The target is the epsilon chain of ATP synthase from Chloroflexota, a subunit of the enzyme that makes ATP. Its site is a patch of strands and neighbouring loops, approached by a helical minibinder of 64 residues.

Target sequence: MMKLLDVEIVTAEKTIFSGKASLIQIPGIEGELGILPSHAPIITELNSGEVLIKNKEEVLSLVLSGGFVEVLNDRVTILADAAERTNEIDIEKAKEAIQKAEEIVDSQGSDIDIQKALFVIRASKAKLRVANRRRSSRSINN

Starting binder: SKREKLIELFKKAVEDEDAIEDFLEFLEEVGMEDQVDDIDWIFRSGNPKIYATVLDTLLRILDQ

In silico complex, binder last:
Amino acid sequence: MMKLLDVEIVTAEKTIFSGKASLIQIPGIEGELGILPSHAPIITELNSGEVLIKNKEEVLSLVLSGGFVEVLNDRVTILADAAERTNEIDIEKAKEAIQKAEEIVDSQGSDIDIQKALFVIRASKAKLRVANRRRSSRSINN
Amino acid sequence: SKREKLIELFKKAVEDEDAIEDFLEFLEEVGMEDQVDDIDWIFRSGNPKIYATVLDTLLRILDQ
Repeated sequence: MMKLLDVEIVTAEKTIFSGKASLIQIPGIEGELGILPSHAPIITELNSGEVLIKNKEEVLSLVLSGGFVEVLNDRVTILADAAERTNEIDIEKAKEAIQKAEEIVDSQGSDIDIQKALFVIRASKAKLRVANRRRSSRSINN
Repeated sequence: SKREKLIELFKKAVEDEDAIEDFLEFLEEVGMEDQVDDIDWIFRSGNPKIYATVLDTLLRILDQ
């Protein structure tokens, strides 16, 4: 019987994904991880970035805004600070969020405000990178 | 050894798209056919950032 991963991705508000996968790619804080069944145990923090979940021919793409992952005994549990499916990304809203957050950083406000603004920039830039990749793959060839 | 050959063929498949099938055939020879489809997909998607963690897991499976 082919081994599969049991994958659960949750935020504080809801379950984003629960299902089987043969491969998951995640943006670990020390580098991207490709998780296959039989992967060694690991607990690590996640950067903002794209998660790919593959099962057979299906590949699902999500964007995480930070979080943690635990891999143990072919179970992958991700607690994300925020997550959304790639087809739900609002590019204009993400660009606006970056611009507003950069103004806070440039104003050199309180340390807490700057830390929040830097997080928003990282998360929103990850959304734009994923959205731009999707647009490039669908662009009309010249 | 099988371990040394797995590492050698993996590195060749990273550098040369024509070598991917040789690596996939090796996986079948050593009883790792369950990983073939995902490994083929990984090489064709071209994300080298995950190659080290993928190789480590393949070696764990081979050593079982």

Every structure and binding effect described here comes from computation, not measurement. Changes are always to the binder, and each variant is built on and compared with the incumbent, the best design so far.

## Variant 1: p.Trp41Arg/p.Arg60Leu

Problem: Trp41, in helix 3, rests on target Leu23, Lys54 and Val59. Arg60, in helix 4, hydrogen-bonds to the target's Ser38 backbone and touches its Ala40. Is p.Trp41Arg/p.Arg60Leu predicted to bind more strongly than the incumbent?

Solution: No, far more weakly, and it cannot be placed reliably. Arginine may suit a greasy patch beside a lysine poorly, but neither change is tested alone.

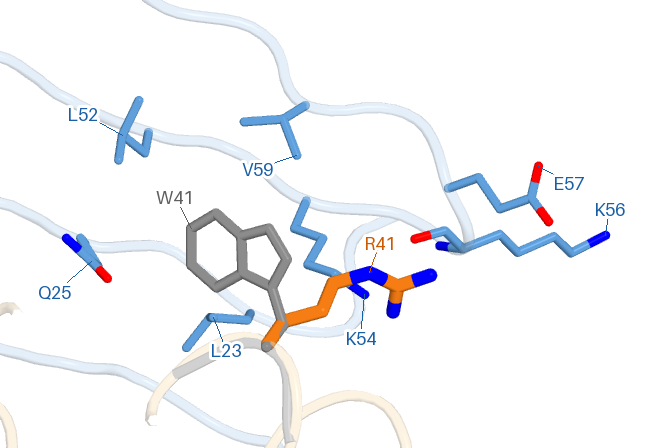
The p.Trp41Arg change, laid onto the earlier design's pose near target Leu23, Lys54 and Val59, with the old side chain gray, the new one orange and target residues blue. The close-ups each come from a single predicted structure, whose polar contacts are dashed; the text goes by what most predictions agree on, which may be fewer bonds.

## Variant 2: p.Gln35Tyr

Problem: Gln35, in helix 3, has no lasting contact with the target. Should we expect p.Gln35Tyr to leave binding intact, or alter it?

Solution: Alter it, for the better. Tyr35 lies against target Leu36 and Pro37 and hydrogen-bonds to the Pro37 backbone. Tyrosine probably suits this loop by offering both a ring for nonpolar surface and a hydroxyl for backbone. This becomes the incumbent.

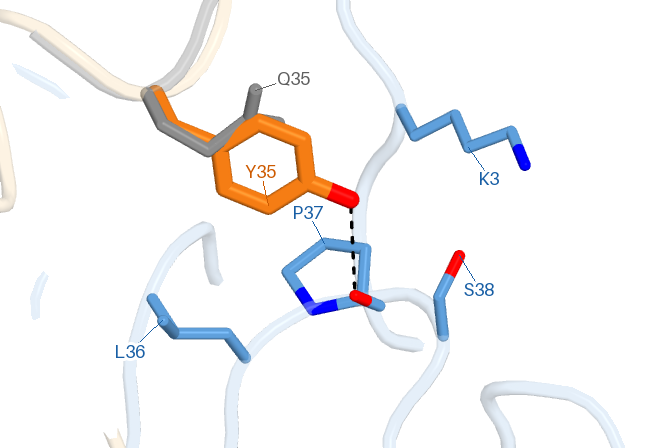
The p.Gln35Tyr change beside target Leu36, Pro37 and Ser38.

## Variant 3: p.Asn47Leu/p.Val54Asn/p.Ile61Ser

Problem: Loop residue Asn47 hydrogen-bonds to target Glu32, while Val54 and Ile61, in helix 4, touch target Leu36 and Ser38 respectively. Is p.Asn47Leu/p.Val54Asn/p.Ile61Ser worth pursuing for binding?

Solution: No, it is predicted to bind worse. Leu47 touches Glu32 without a hydrogen bond, Asn54 bonds to the target's Gly34 backbone, and Ser61 only grazes Ser38. Other contacts shift toward target Leu36 and Ser38, at the expense of Gln25, Glu32 and Leu33, perhaps a poor trade.

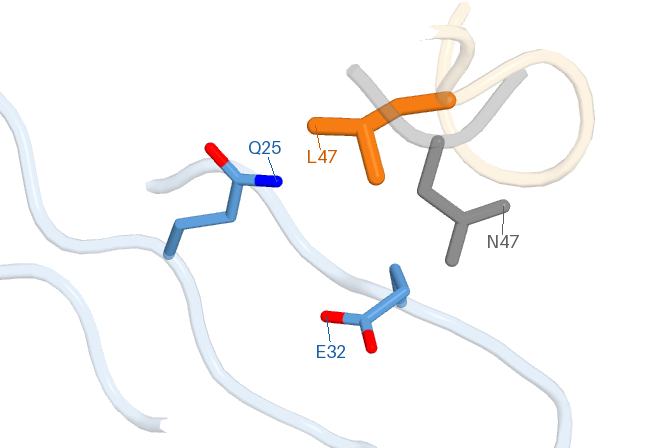
The p.Asn47Leu change near target Gln25 and Glu32, with the old binder laid onto the new pose.

## Variant 4: p.Asp38Gly/p.Lys49His

Problem: Asp38, in helix 3, hydrogen-bonds to target Ser22 and forms a salt bridge with target Lys54. Lys49, in helix 4, leans on target Glu32. Is p.Asp38Gly/p.Lys49His a stronger predicted binder?

Solution: No, much weaker, with no trustworthy binding geometry. Removing charges that complement the target may contribute, as may glycine's tendency to loosen a helix.

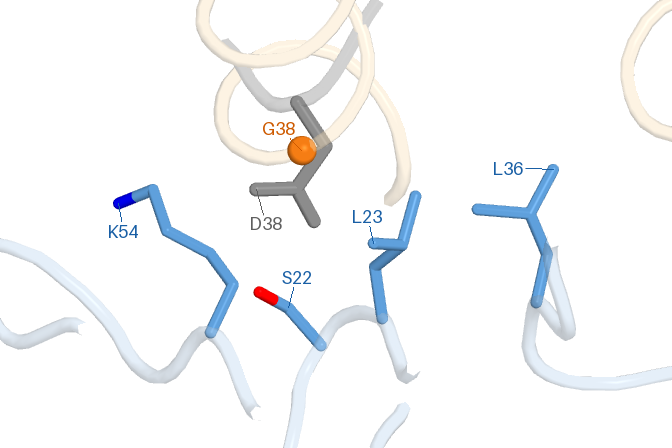
The p.Asp38Gly change near target Ser22, Leu23 and Lys54.

## Variant 5: p.Ile39Asn/p.Ile42Arg

Problem: In helix 3, Ile39 brushes target Leu36 and Ile42 sits against target Leu23. Should we expect p.Ile39Asn/p.Ile42Arg to preserve binding, or alter it?

Solution: Alter it, greatly for the worse. No dependable complex emerges. Polar side chains are probably poor partners for these leucines, though the two changes cannot be separated.

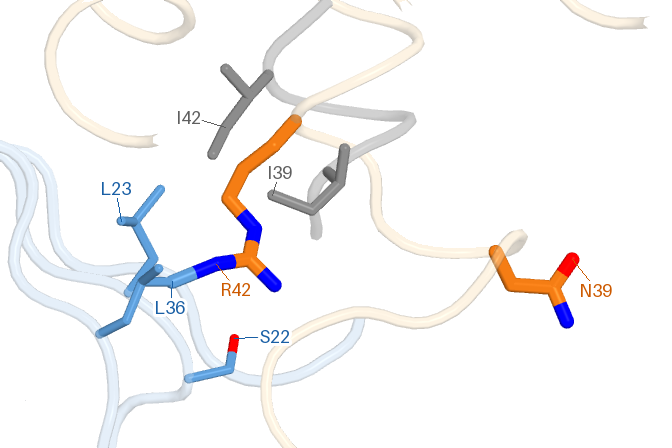
The p.Ile39Asn/p.Ile42Arg changes near target Leu23 and Leu36.

## Variant 6: p.Tyr35Asn/p.Arg60Met

Problem: Tyr35 holds target Leu36 and Pro37, and Arg60 reaches target Ser38 and Ala40. Does p.Tyr35Asn/p.Arg60Met merit pursuing for binding?

Solution: No, predicted binding is far worse. Asn35 lets go of the target. Met60 touches target His39 and Ala40 but lacks the backbone hydrogen bond, and binder Thr57 picks up target Leu36. Losing the helpful tyrosine plausibly explains part of the drop.

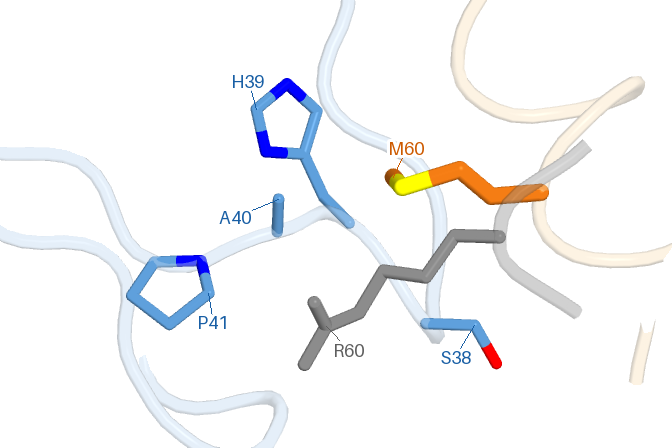
The p.Arg60Met change beside target Ser38, His39 and Ala40.

## Variant 7: p.Ser45Glu/p.Thr53Ser

Problem: Ser45, in helix 3, makes no persistent target contact. Thr53, in helix 4, touches target Leu33 and hydrogen-bonds to the target's Gly34 backbone. Is p.Ser45Glu/p.Thr53Ser predicted to bind more strongly?

Solution: Yes, and it becomes the incumbent with both changes. Glu45 also stays clear of the target, and Ser53 keeps the threonine's interactions, so the contacts do not explain the gain.

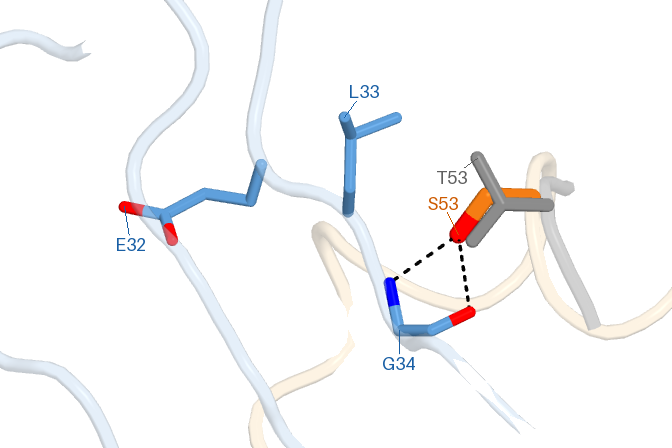
The p.Thr53Ser change beside target Leu33 and Gly34.

## Variant 8: p.Asp34Gly/p.Glu45Phe/p.Arg60Pro

Problem: Asp34, in helix 3, touches target Met2, Glu45 has no regular partner, and Arg60 meets target Ser38 and Ala40. Should we expect binding to stay the same with p.Asp34Gly/p.Glu45Phe/p.Arg60Pro?

Solution: No, it should be much worse. Gly34 hardly reaches the target's Met2, and neither Phe45 nor Pro60 engages the target. Glycine and proline both tend to destabilize helices, which may matter more than the lost contacts.

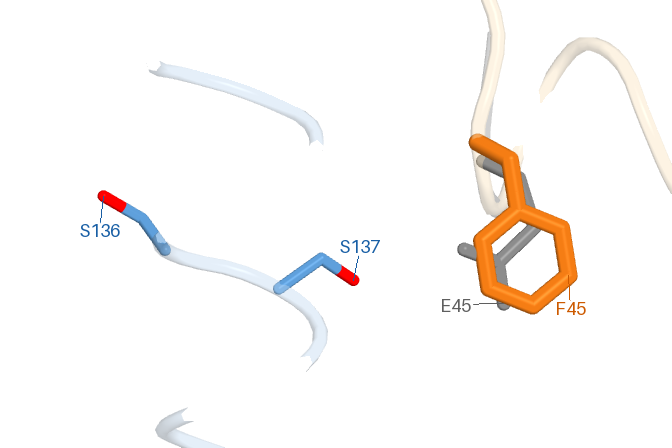
The p.Glu45Phe change, with target Ser136 and Ser137.

## Variant 9: p.Ile50Ala

Problem: Ile50, in helix 4, nestles against target Gln25, Glu32, Leu33 and Gly34. Is p.Ile50Ala worth pursuing for binding?

Solution: No, it is predicted to bind far worse. Ala50 keeps Gln25 and Glu32 but loses Leu33 and Gly34. New contacts from binder Asn47 and Val54 do not compensate. Isoleucine's bulk probably covers this strand surface in a way a methyl group cannot.

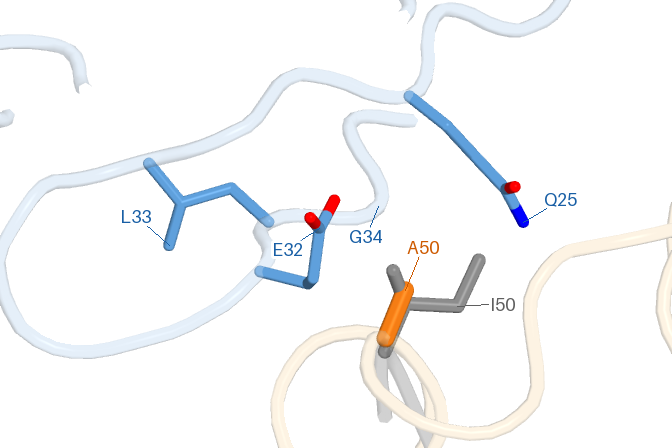
The p.Ile50Ala change against target Gln25, Glu32, Leu33 and Gly34.

## Variant 10: p.Asp38Ser

Problem: Asp38 bonds to target Ser22 and pairs with target Lys54. Is p.Asp38Ser a stronger predicted binder than the incumbent?

Solution: No, weaker. The binder's Ser38 keeps the Ser22 hydrogen bond, and Tyr35 gains one to the target's own Ser38. The salt bridge disappears, however, which is the likely cost in this setting.

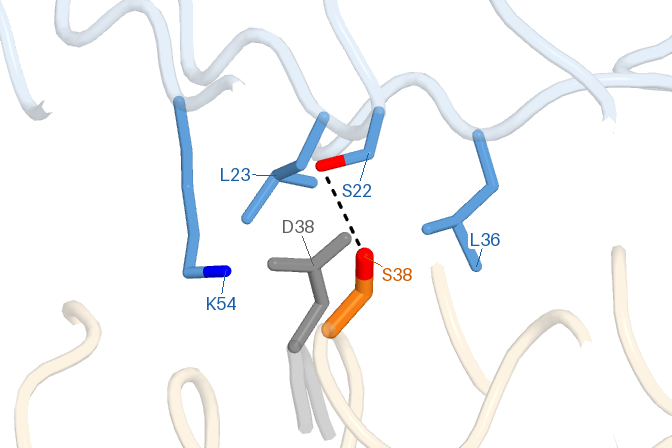
The p.Asp38Ser change near target Ser22 and Lys54.

## Variant 11: p.Asp38Ser/p.Asn47Ser/p.Ser53Asp

Problem: Asp38 still engages target Ser22 and Lys54, Asn47 now only skims target Gln25 and Glu32, and Ser53 meets target Leu33 and Gly34. Should we expect p.Asp38Ser/p.Asn47Ser/p.Ser53Asp to leave binding intact, or alter it?

Solution: Alter it, for the better, and all three changes enter the incumbent. Binder Ser38 retains only glancing contacts. Ser47 hydrogen-bonds to target Glu32 and, through backbone, to Gln25. Asp53 keeps the earlier interactions and adds contact and a hydrogen bond with target His39, a natural partner for a carboxylate. Since p.Asp38Ser alone is unfavorable, the gain probably comes from one or both of its companions.

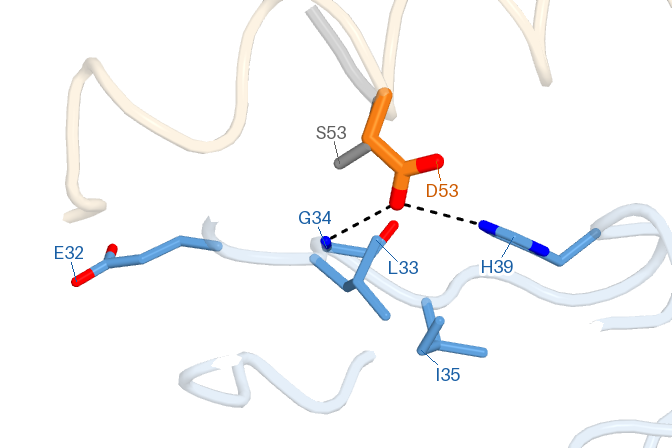
The p.Ser53Asp change beside target Leu33, Gly34 and His39.

## Variant 12: p.Arg60Asn

Problem: Arg60 hydrogen-bonds to the target's Ser38 backbone and rests on its Ala40. Is p.Arg60Asn worth taking further?

Solution: Not for binding, which is predicted to be about the same, so Arg60 stays. Asn60 loses hold of the target, while Tyr35 gains a hydrogen bond to target Ser38. The arginine's contacts seem dispensable here, so their loss is a doubtful explanation for the earlier setbacks involving this position.

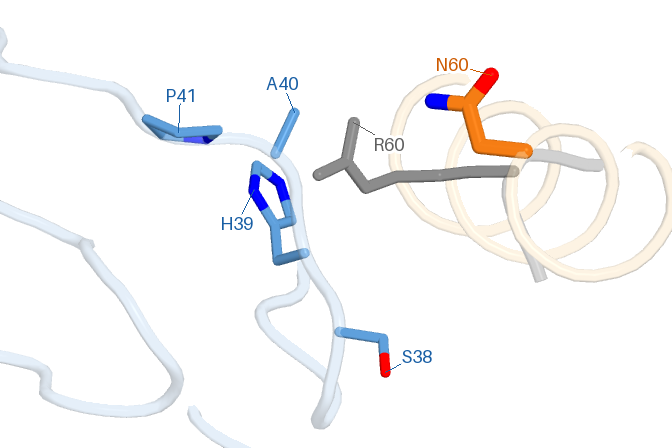
The p.Arg60Asn change near target Ser38 and Ala40.

## Variant 13: p.Lys5Glu/p.Glu21Gln/p.Trp41Phe

Problem: Lys5, in helix 1, and Glu21, in helix 2, lie outside the interface. Trp41 now covers target Leu23, Leu52, Lys54 and Val59. Is p.Lys5Glu/p.Glu21Gln/p.Trp41Phe predicted to bind more strongly?

Solution: No, about equally, and the incumbent stands. Glu5 and Gln21 remain uninvolved, and Phe41 gives up only Leu52. A smaller aromatic ring appears to serve this patch adequately.

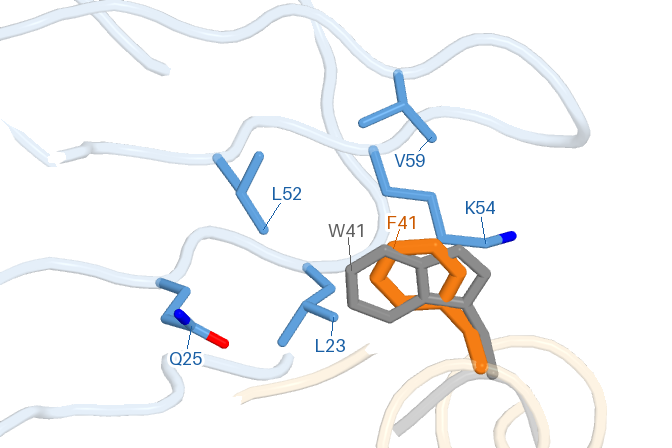
The p.Trp41Phe change against target Leu23, Leu52, Lys54 and Val59.

## Variant 14: p.Val14Ala/p.Ile50Ala/p.Asp53Ser

Problem: Val14, in helix 1, has no stable target contact. Ile50 spans target Gln25 and Glu32 to Gly34, and Asp53 meets target Leu33, Gly34 and His39. Should we expect p.Val14Ala/p.Ile50Ala/p.Asp53Ser to preserve binding, or alter it?

Solution: Alter it, for the worse. Ala14 stays off the interface, Ala50 loses Gly34 and Ser53 loses His39, although binder Thr57 and Leu58 reach target Leu36. The decline fits the earlier cost of shrinking Ile50, but the other changes may share in it.

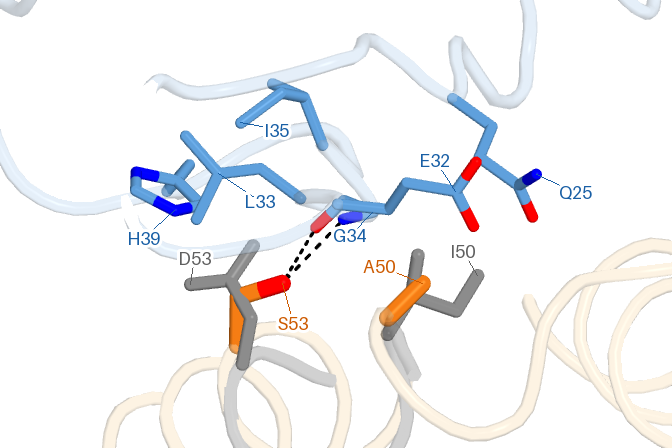
The p.Ile50Ala and p.Asp53Ser changes near target Gln25, Leu33, Gly34 and His39.

## Variant 15: p.Lys49Arg

Problem: Lys49 lies alongside target Glu32. Is p.Lys49Arg worth pursuing?

Solution: Not for binding, which is essentially unchanged in the prediction, so Lys49 stays. Arg49 keeps the contact and adds a salt bridge with Glu32. Lysine already supplies a positive charge there, which may be why the bridge adds little.

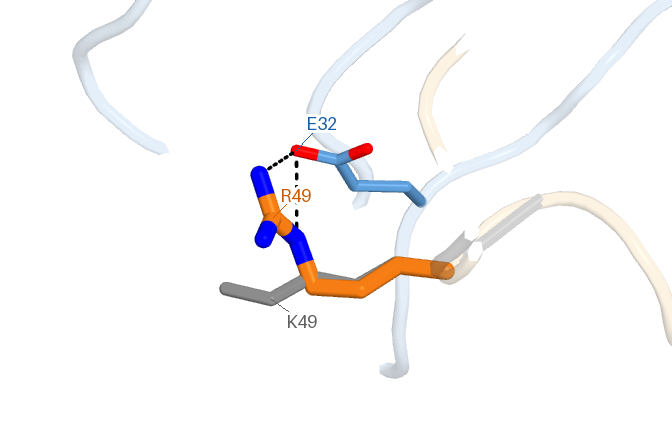
The p.Lys49Arg change beside target Glu32.

## Variant 16: p.Trp41Phe

Problem: Trp41 sits over target Leu23, Leu52, Lys54 and Val59. Is p.Trp41Phe on its own a stronger predicted binder?

Solution: No, roughly equivalent, and Trp41 remains. Phe41 again keeps every partner except Leu52, suggesting that tryptophan's extra reach contributes little.

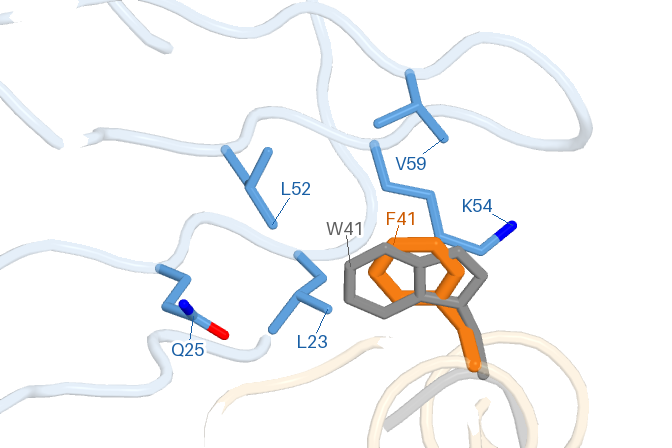
The p.Trp41Phe change with target Leu23, Leu52, Lys54 and Val59.

## What the predictions favor

The best design is variant 11, which differs from the start by p.Gln35Tyr/p.Asp38Ser/p.Ser45Glu/p.Asn47Ser/p.Thr53Asp. It is predicted to bind far better than the starting binder, with a confidently modelled interface.

Final binder: SKREKLIELFKKAVEDEDAIEDFLEFLEEVGMEDYVDSIDWIFREGSPKIYADVLDTLLRILDQ

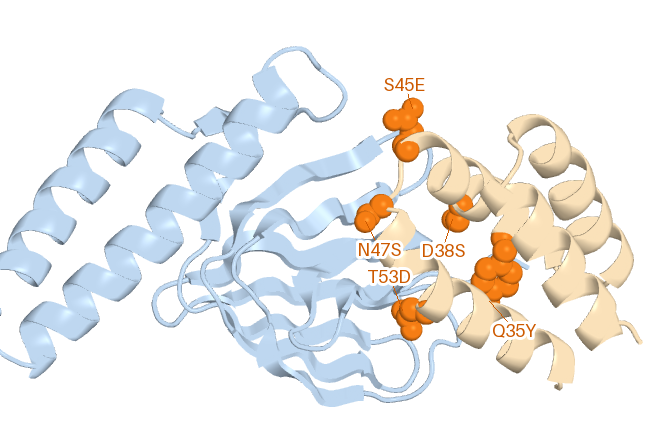
The whole final complex, with the target pale blue, the binder pale orange and side chains that differ from the start as orange spheres.

The clearest predicted preferences are for isoleucine's bulk at binder position 50, over target Gln25 and Glu32 to Gly34, and tyrosine at 35, against target Leu36 and Pro37. Either tryptophan or phenylalanine at 41 suits the patch around target Leu23 and Val59, with nonpolar Ile42 alongside.

Around these, the predictions favor polar side chains that find partners: serine at 47 for target Gln25 and Glu32, and aspartate at 53 for target His39 and the Gly34 backbone, though these improve the design only as part of a group. Lysine and arginine serve equally at 49, as do arginine and asparagine at 60. Aspartate at 38 beats serine when compared alone, even though the best design carries serine.

The predictions argue against shrinking Ile50 and, less directly because the changes come in combinations, against losing Tyr35, putting polar or charged residues at 39, 41 and 42, or placing glycine or proline in the contacting helices.